# Editing a nanobody against ribonuclease HI

Ribonuclease HI from *Leptospira interrogans* is an enzyme that cleaves the RNA strand of RNA–DNA hybrids.

Target sequence: MDLNFFQRNLKGWFIDPLYNSMETDSSCDRFISRRKKFLITIYCDGASKGNPGPSSIGIVAYIHEKEEFRISERIGETTNNVAEWSALKKGIEECISRKFDSIHAYMDSELVVKQVNGKYKVKHPNLLEYKKEVDKLISSLHSFQITHVPREKNSVADKLANEAFRK

The site spans helical residues around Asn117 and Ser139 and a strand around Phe144. The starting nanobody meets it largely through CDR3, while its framework touches the target's Asp16–Met22 segment.

Starting design, numbered sequentially: QVQLQESGGGLVQSGGSLRLSCAASRNVVRLFTAGWYRQAPGNQRELVASIYNDGSTDYVDSVKGRFTISRDIAENTVYLQMNSLNPEDTAVYYCKGLVLHSDIYRWYWGKGTQVTVSS

A model of the two together, with the target as the first chain:
Amino acid sequence: MDLNFFQRNLKGWFIDPLYNSMETDSSCDRFISRRKKFLITIYCDGASKGNPGPSSIGIVAYIHEKEEFRISERIGETTNNVAEWSALKKGIEECISRKFDSIHAYMDSELVVKQVNGKYKVKHPNLLEYKKEVDKLISSLHSFQITHVPREKNSVADKLANEAFRK
Amino acid sequence: QVQLQESGGGLVQSGGSLRLSCAASRNVVRLFTAGWYRQAPGNQRELVASIYNDGSTDYVDSVKGRFTISRDIAENTVYLQMNSLNPEDTAVYYCKGLVLHSDIYRWYWGKGTQVTVSS
Repeated sequence: MDLNFFQRNLKGWFIDPLYNSMETDSSCDRFISRRKKFLITIYCDGASKGNPGPSSIGIVAYIHEKEEFRISERIGETTNNVAEWSALKKGIEECISRKFDSIHAYMDSELVVKQVNGKYKVKHPNLLEYKKEVDKLISSLHSFQITHVPREKNSVADKLANEAFRK
Repeated sequence: QVQLQESGGGLVQSGGSLRLSCAASRNVVRLFTAGWYRQAPGNQRELVASIYNDGSTDYVDSVKGRFTISRDIAENTVYLQMNSLNPEDTAVYYCKGLVLHSDIYRWYWGKGTQVTVSS
């Protein structure tokens, strides 16, 4: 069963592809998981041993300073930029799967932050596909923000990405 | 502070056409994905057409071939061209848009514009 089937109510509801807070009406939530109202903060980092080379992602997520989840996984052979985009995409997907719809992401890649916010155009075909997918994910959220941070303030995500190479 | 403003509604004869506009306020960096909704009295608001950031579009079956959504990126404005209107299209039409303002993506609603189609 796909996600669309599980979101139908007794009257055969269909997913509105645009965010719609009216779907959280109490009369409609008996068979649909409720969205969580809290802002979730994620720190995302991609790592690559060579450019291209073996690559990984690290993600840690918090609600108010309490860790909600973490991800440390290899993603195969790719470039630094693909690894960074992959970390962001995976972080947003995990938040959505956990029913969060307000996300603040932090990354130490100024390029990816600017590309997400439309300040730099994405032209490489591989990155353009990531951009299209991330845009769709953002469209399903109540709110989204992404902020650049210095590498030293992204240390947990960086450590998680590097630890993935030892798995 | 962010506002979406619809215009172009009114009274039109059956078979006629209208063009709706939805403009974001000038302090908006970018209007991304957007859609038009409509609400007839006593009914729930329903999605009619959407335009995504990549320019792709989607329509509900009842308006396919008659309505066209489009966007002027430079003017942060979304349009709905409505042709071959019939009385069942009578409703308040609302714009909804994903707006980037102050580095935050957030959805906003317009205030609505009335469309009335006479027999």

All structures and outcomes here are computed predictions, not laboratory measurements. Each mutant is compared with the current lead, initially the starting design.

## Mutant 1: Y52R and L98Y

Y52R with L98Y ranks lower than the current lead. In CDR2, Arg52 replaces a marginal contact with a salt bridge to target Asp16, while CDR3's Tyr98 adds hydrogen bonds to the backbone of target Ile138 and Ser139. However, the nanobody shifts, and Thr33 and Asn53 lose their hydrogen bonds, which may outweigh the gains.

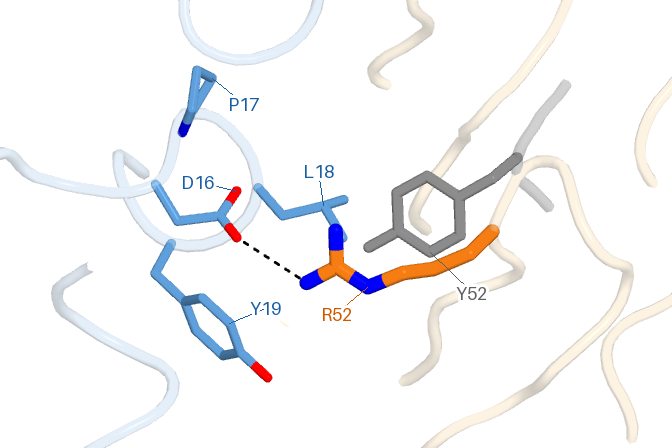
Y52R beside target Asp16 to Tyr19, with the old side chain gray, the new one orange and target residues blue. The close-ups each come from a single predicted structure, whose polar contacts are dashed; a bond that most other predictions lack is treated as absent in the text.

## Mutant 2: R106Y and W107I

The CDR3 pair R106Y and W107I scores far below the current lead. Arg106 only grazes the target, but Trp107 packs against target Leu18, Tyr19 and Ser139 and hydrogen-bonds to the backbone of Ser139 and Leu141. Isoleucine's side chain cannot donate such bonds, and no reliable binding mode emerges.

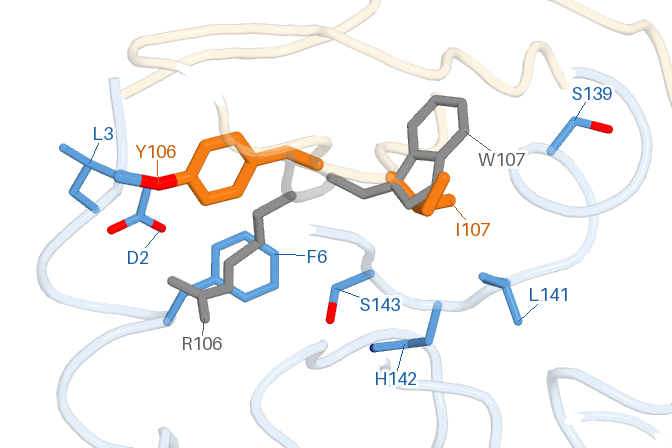
R106Y and W107I near target Ser139, Leu141, His142 and Ser143.

## Mutant 3: G35I and W107I

G35I combined with W107I is a much poorer predicted binder, again without a dependable placement. The first edit adds bulk where CDR1's Gly35 brushes target Leu18. Suspicion falls on Ile107, shared with mutant 2, although it is never tested alone.

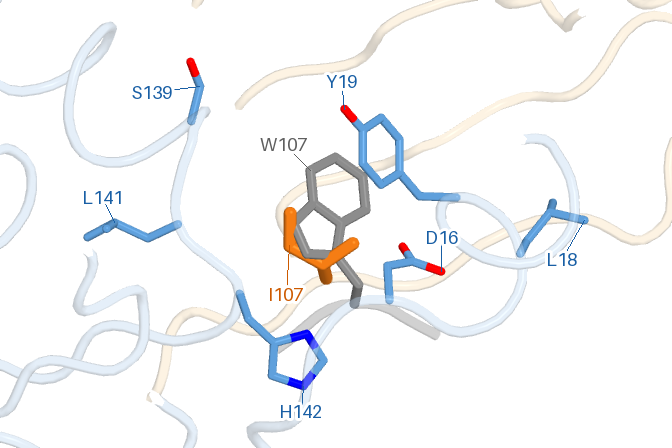
W107I near target Leu18, Tyr19, Ser139 and Leu141.

## Mutant 4: Y52F and L98N

With Y52F and L98N, the nanobody ranks far lower. Phe52 makes as little contact as the tyrosine, while polar Asn98 gives up leucine's packing on target Ile138 and Ser139. That loss plausibly contributes, as does a shift that breaks Thr33's hydrogen bond to target Ser139.

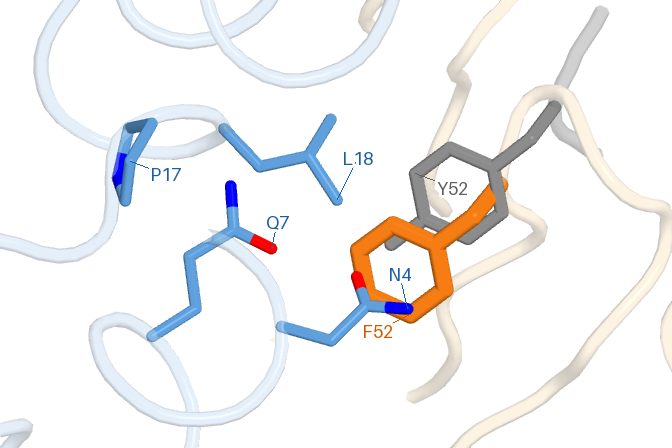
Y52F near target Asn4, Gln7, Pro17 and Leu18.

## Mutant 5: Y52E and I104W

Y52E and I104W leave the ranking about level, so the current lead stays. Glu52 scarcely reaches the target. In CDR3, Ile104 packs only on target Gln145, whereas Trp104 hydrogen-bonds to it and also covers Leu39, Ser143 and Phe144. A shift breaks Asp103's salt bridge to target Lys119, perhaps offsetting the gain.

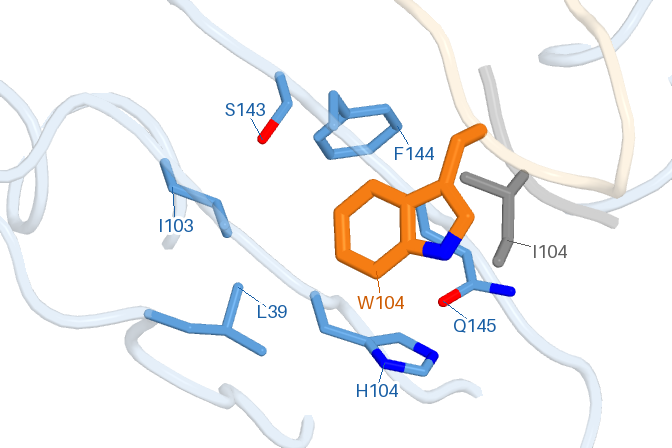
I104W with target Leu39, Ser143, Phe144 and Gln145.

## Mutant 6: Y105I and W107Y

Together, Y105I and W107Y are expected to reduce affinity sharply, and the complex becomes uncertain. Tyr105 packs on target Ile138 and Phe144, hydrogen-bonds to Val116's backbone and pairs backbone to backbone with Phe144. Isoleucine lacks its ring and hydroxyl, though the edit at 107 may share the blame.

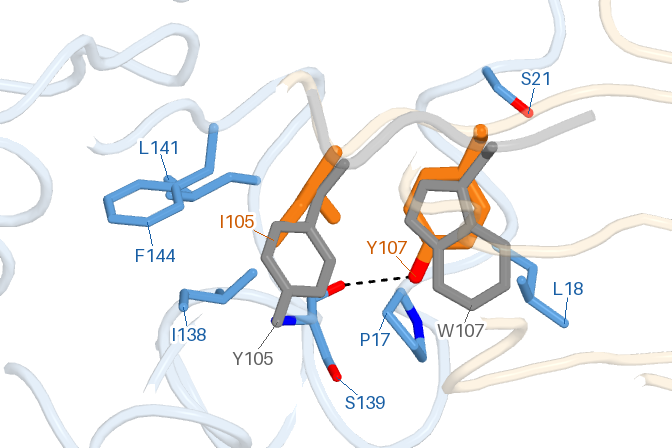
Y105I and W107Y near target Leu18, Ile138, Ser139 and Phe144.

## Mutant 7: L100R and I104K

The mutant carrying L100R and I104K scores about the same and is not kept. In CDR3, Arg100 retains leucine's packing on target Asn117 and adds a hydrogen bond to its backbone, while Lys104 largely loses contact with target Gln145. Both positions appear to tolerate long, charged side chains.

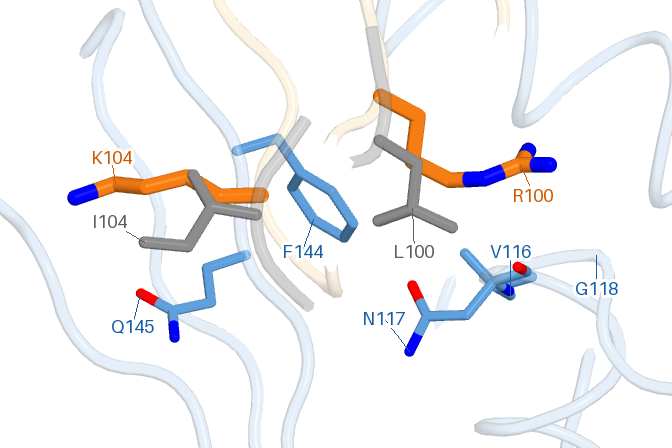
L100R and I104K beside target Asn117, Phe144 and Gln145.

## Mutant 8: G35Y and S50Q

G35Y plus S50Q is expected to be a weaker binder. Tyr35 fills space against target Asp16, and CDR2's Gln50 packs on target Phe14, where serine met Leu18. The added bulk probably displaces the nanobody: Lys96 gains a salt bridge to target Asp16, but Leu98 leaves target Ile138.

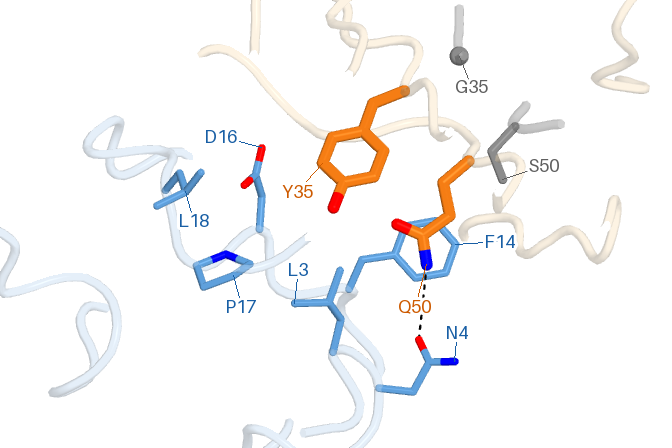
G35Y and S50Q near target Phe14, Asp16 and Leu18.

## Mutant 9: D103Y and Y105D

D103Y and Y105D drop the design far below the current lead, with no trustworthy docking. The first removes the salt bridge to target Lys119. The second puts a short, charged group where a ring meets the target's nonpolar Ile138 and Phe144, a likely mismatch.

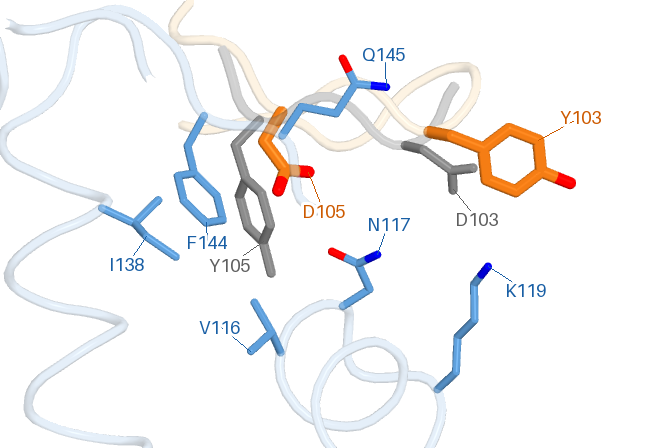
D103Y and Y105D, laid onto the earlier pose, near target Lys119, Ile138 and Phe144.

## Mutant 10: D103I and I104R

D103I with I104R ranks roughly even, leaving the current lead in place. Ile103 trades the salt bridge with target Lys119 for packing on Gln145, which Arg104 both packs against and hydrogen-bonds to. The nanobody shifts, and Asp54 pairs with target Lys132. The original salt bridge therefore seems replaceable.

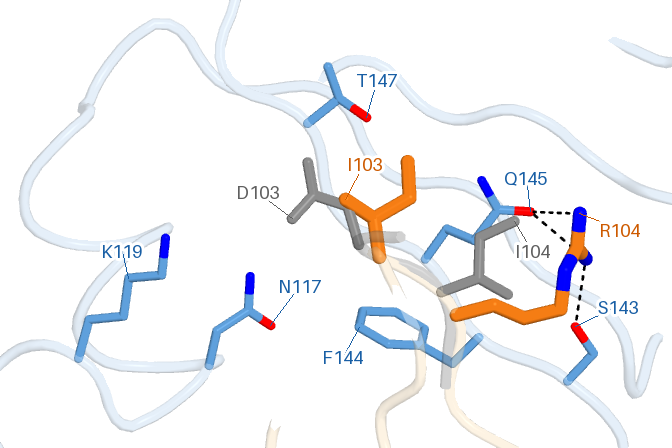
D103I and I104R near target Lys119 and Gln145.

## Mutant 11: F32Y and L98I

F32Y and L98I yield a far poorer predicted binder with no settled position. CDR1's Phe32 only skims target Asn117, and Leu98 rests on target Ile138 and Ser139. These contacts do not explain why such conservative edits cost so much.

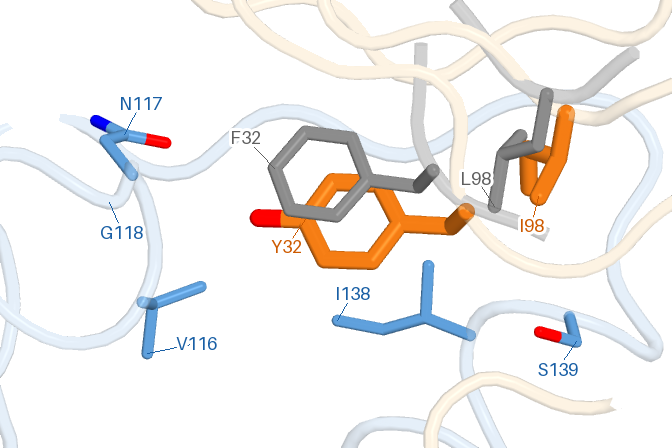
F32Y and L98I near target Asn117, Ile138 and Ser139.

## Mutant 12: D103L and Y105E

Introducing D103L and Y105E ranks far lower, and the interface cannot be modelled with confidence. Because mutant 10 tolerates a similar nonpolar residue at 103, the likelier cause is glutamate replacing the ring that packs on target Ile138 and Phe144.

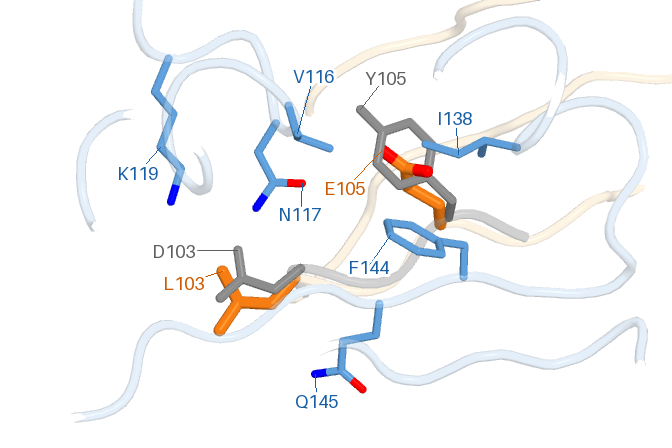
D103L and Y105E, laid onto the earlier pose, near target Lys119, Ile138 and Phe144.

## Mutant 13: D103N and W107A

D103N with W107A scores far above the current lead and replaces it. Neutral Asn103 packs on target Asn117 instead of pairing with Lys119. Ala107 surrenders tryptophan's contacts but packs on target His142 and forms a backbone-to-backbone hydrogen bond with it.

The nanobody shifts, losing the hydrogen bonds from Thr33 and Asn53. In return, Tyr52 packs on target Lys136 and Ser139, and Asp58 forms a salt bridge with Lys136. Alanine may permit a close approach that isoleucine and tyrosine obstruct, but neither edit is tested separately.

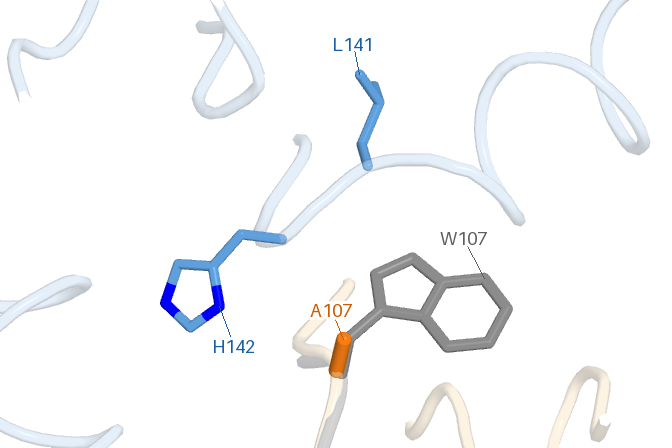
W107A beside target Leu141 and His142, with the old binder laid onto the new pose.

## Mutant 14: Y52D and D54F

Adding the CDR2 edits Y52D and D54F is expected to reduce affinity greatly. Asp54 hardly touches the target, whereas Phe54 packs on target Leu128, Lys131 and Lys132. However, Asp52 loses tyrosine's hold on target Lys136 and Ser139, and a shift breaks Asp58's salt bridge. These losses apparently dominate.

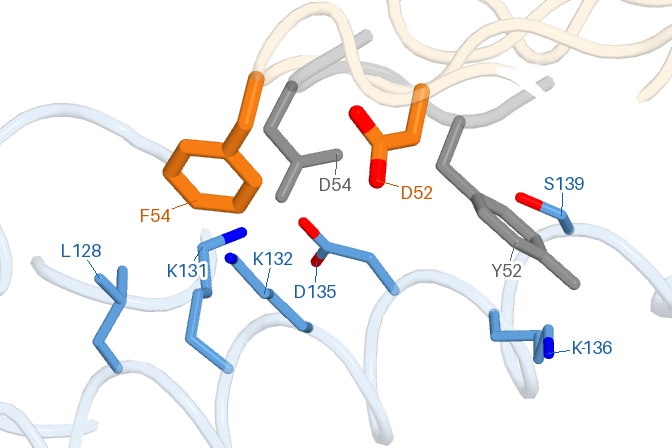
Y52D and D54F near target Leu128, Lys131, Lys132, Lys136 and Ser139.

## Mutant 15: T33S and L98V

T33S and L98V produce a better predicted binder, which becomes the current lead. CDR1's Ser33 hydrogen-bonds to target Ser139, where threonine only packs, and Val98 moves the contact at 98 from target Ile138 to Ser139. Arg106 leaves target Leu18 and hydrogen-bonds to His142. The two smaller side chains may let the nanobody sit more snugly on the helix.

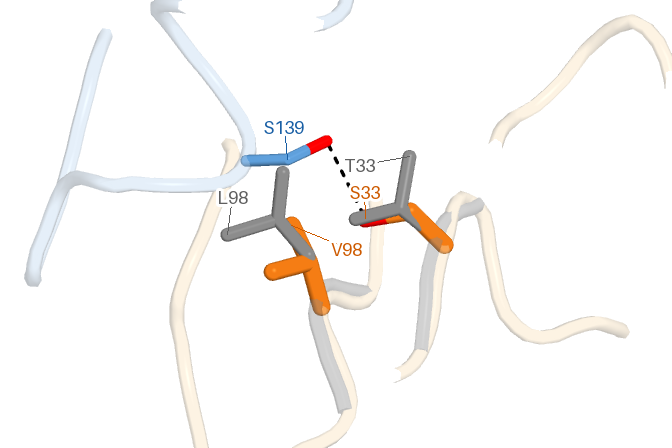
T33S and L98V around target Ser139, with the old binder laid onto the new pose.

## Mutant 16: F32K and D58L

F32K together with D58L ranks lower and is set aside. Phe32 packs on target Asp135, but Lys32 finds no lasting partner, despite its complementary charge. Leu58 cannot keep aspartate's salt bridge to target Lys136 and merely brushes Leu3 as the nanobody shifts. Either loss could explain the decline.

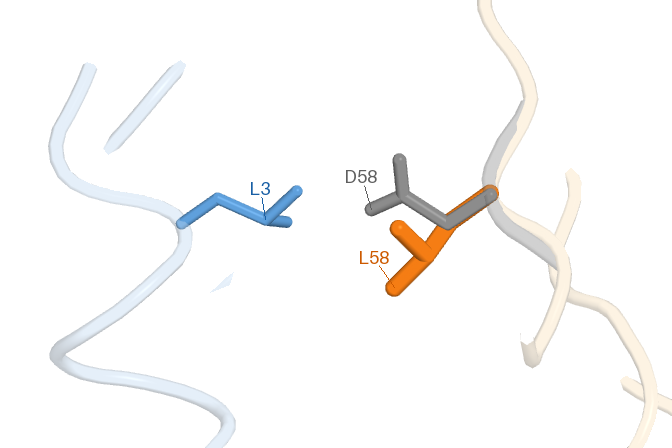
D58L near target Leu3, with the old binder laid onto the new pose.

## What this target favors

The best design is mutant 15, carrying T33S, L98V, D103N and W107A. It ranks far above the start, and its interface is predicted with confidence.

Final design: QVQLQESGGGLVQSGGSLRLSCAASRNVVRLFSAGWYRQAPGNQRELVASIYNDGSTDYVDSVKGRFTISRDIAENTVYLQMNSLNPEDTAVYYCKGVVLHSNIYRAYWGKGTQVTVSS

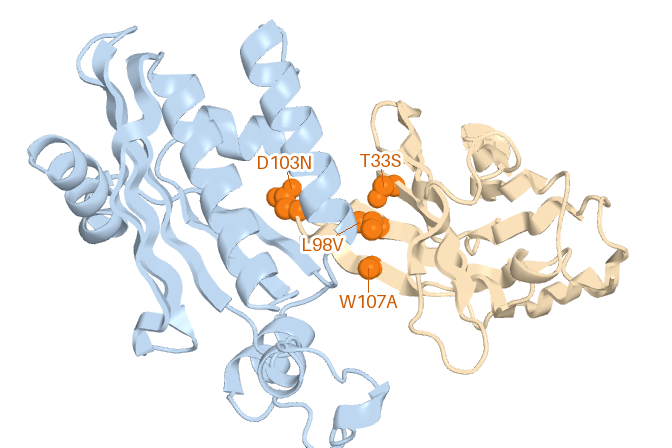
The final complex, with the target pale blue, the binder pale orange and side chains that differ from the start as orange spheres.

The predictions favor a CDR3 that pairs its backbone with target Phe144 and His142. Tyr105 appears central, with its ring on target Ile138 and Phe144 and a hydrogen bond to Val116. Beside it, the favored design has Arg106 and a small Ala107 against target His142, and a neutral Asn103 against Asn117. Binder positions 100 and 104 accept varied side chains.

Along the target helix, the predictions favor compact Ser33 and Val98 around Ser139, with Lys96 bonding to its backbone. They also favor aromatic Phe32 on Asp135, and Tyr52 and acidic Asp58 at Lys136.

The changes to avoid are replacing Tyr105, placing isoleucine or tyrosine at 107, adding bulk at 35 and 50, and giving up the contacts with target Lys136. Because every mutant carries two edits, these preferences for individual positions remain inferences.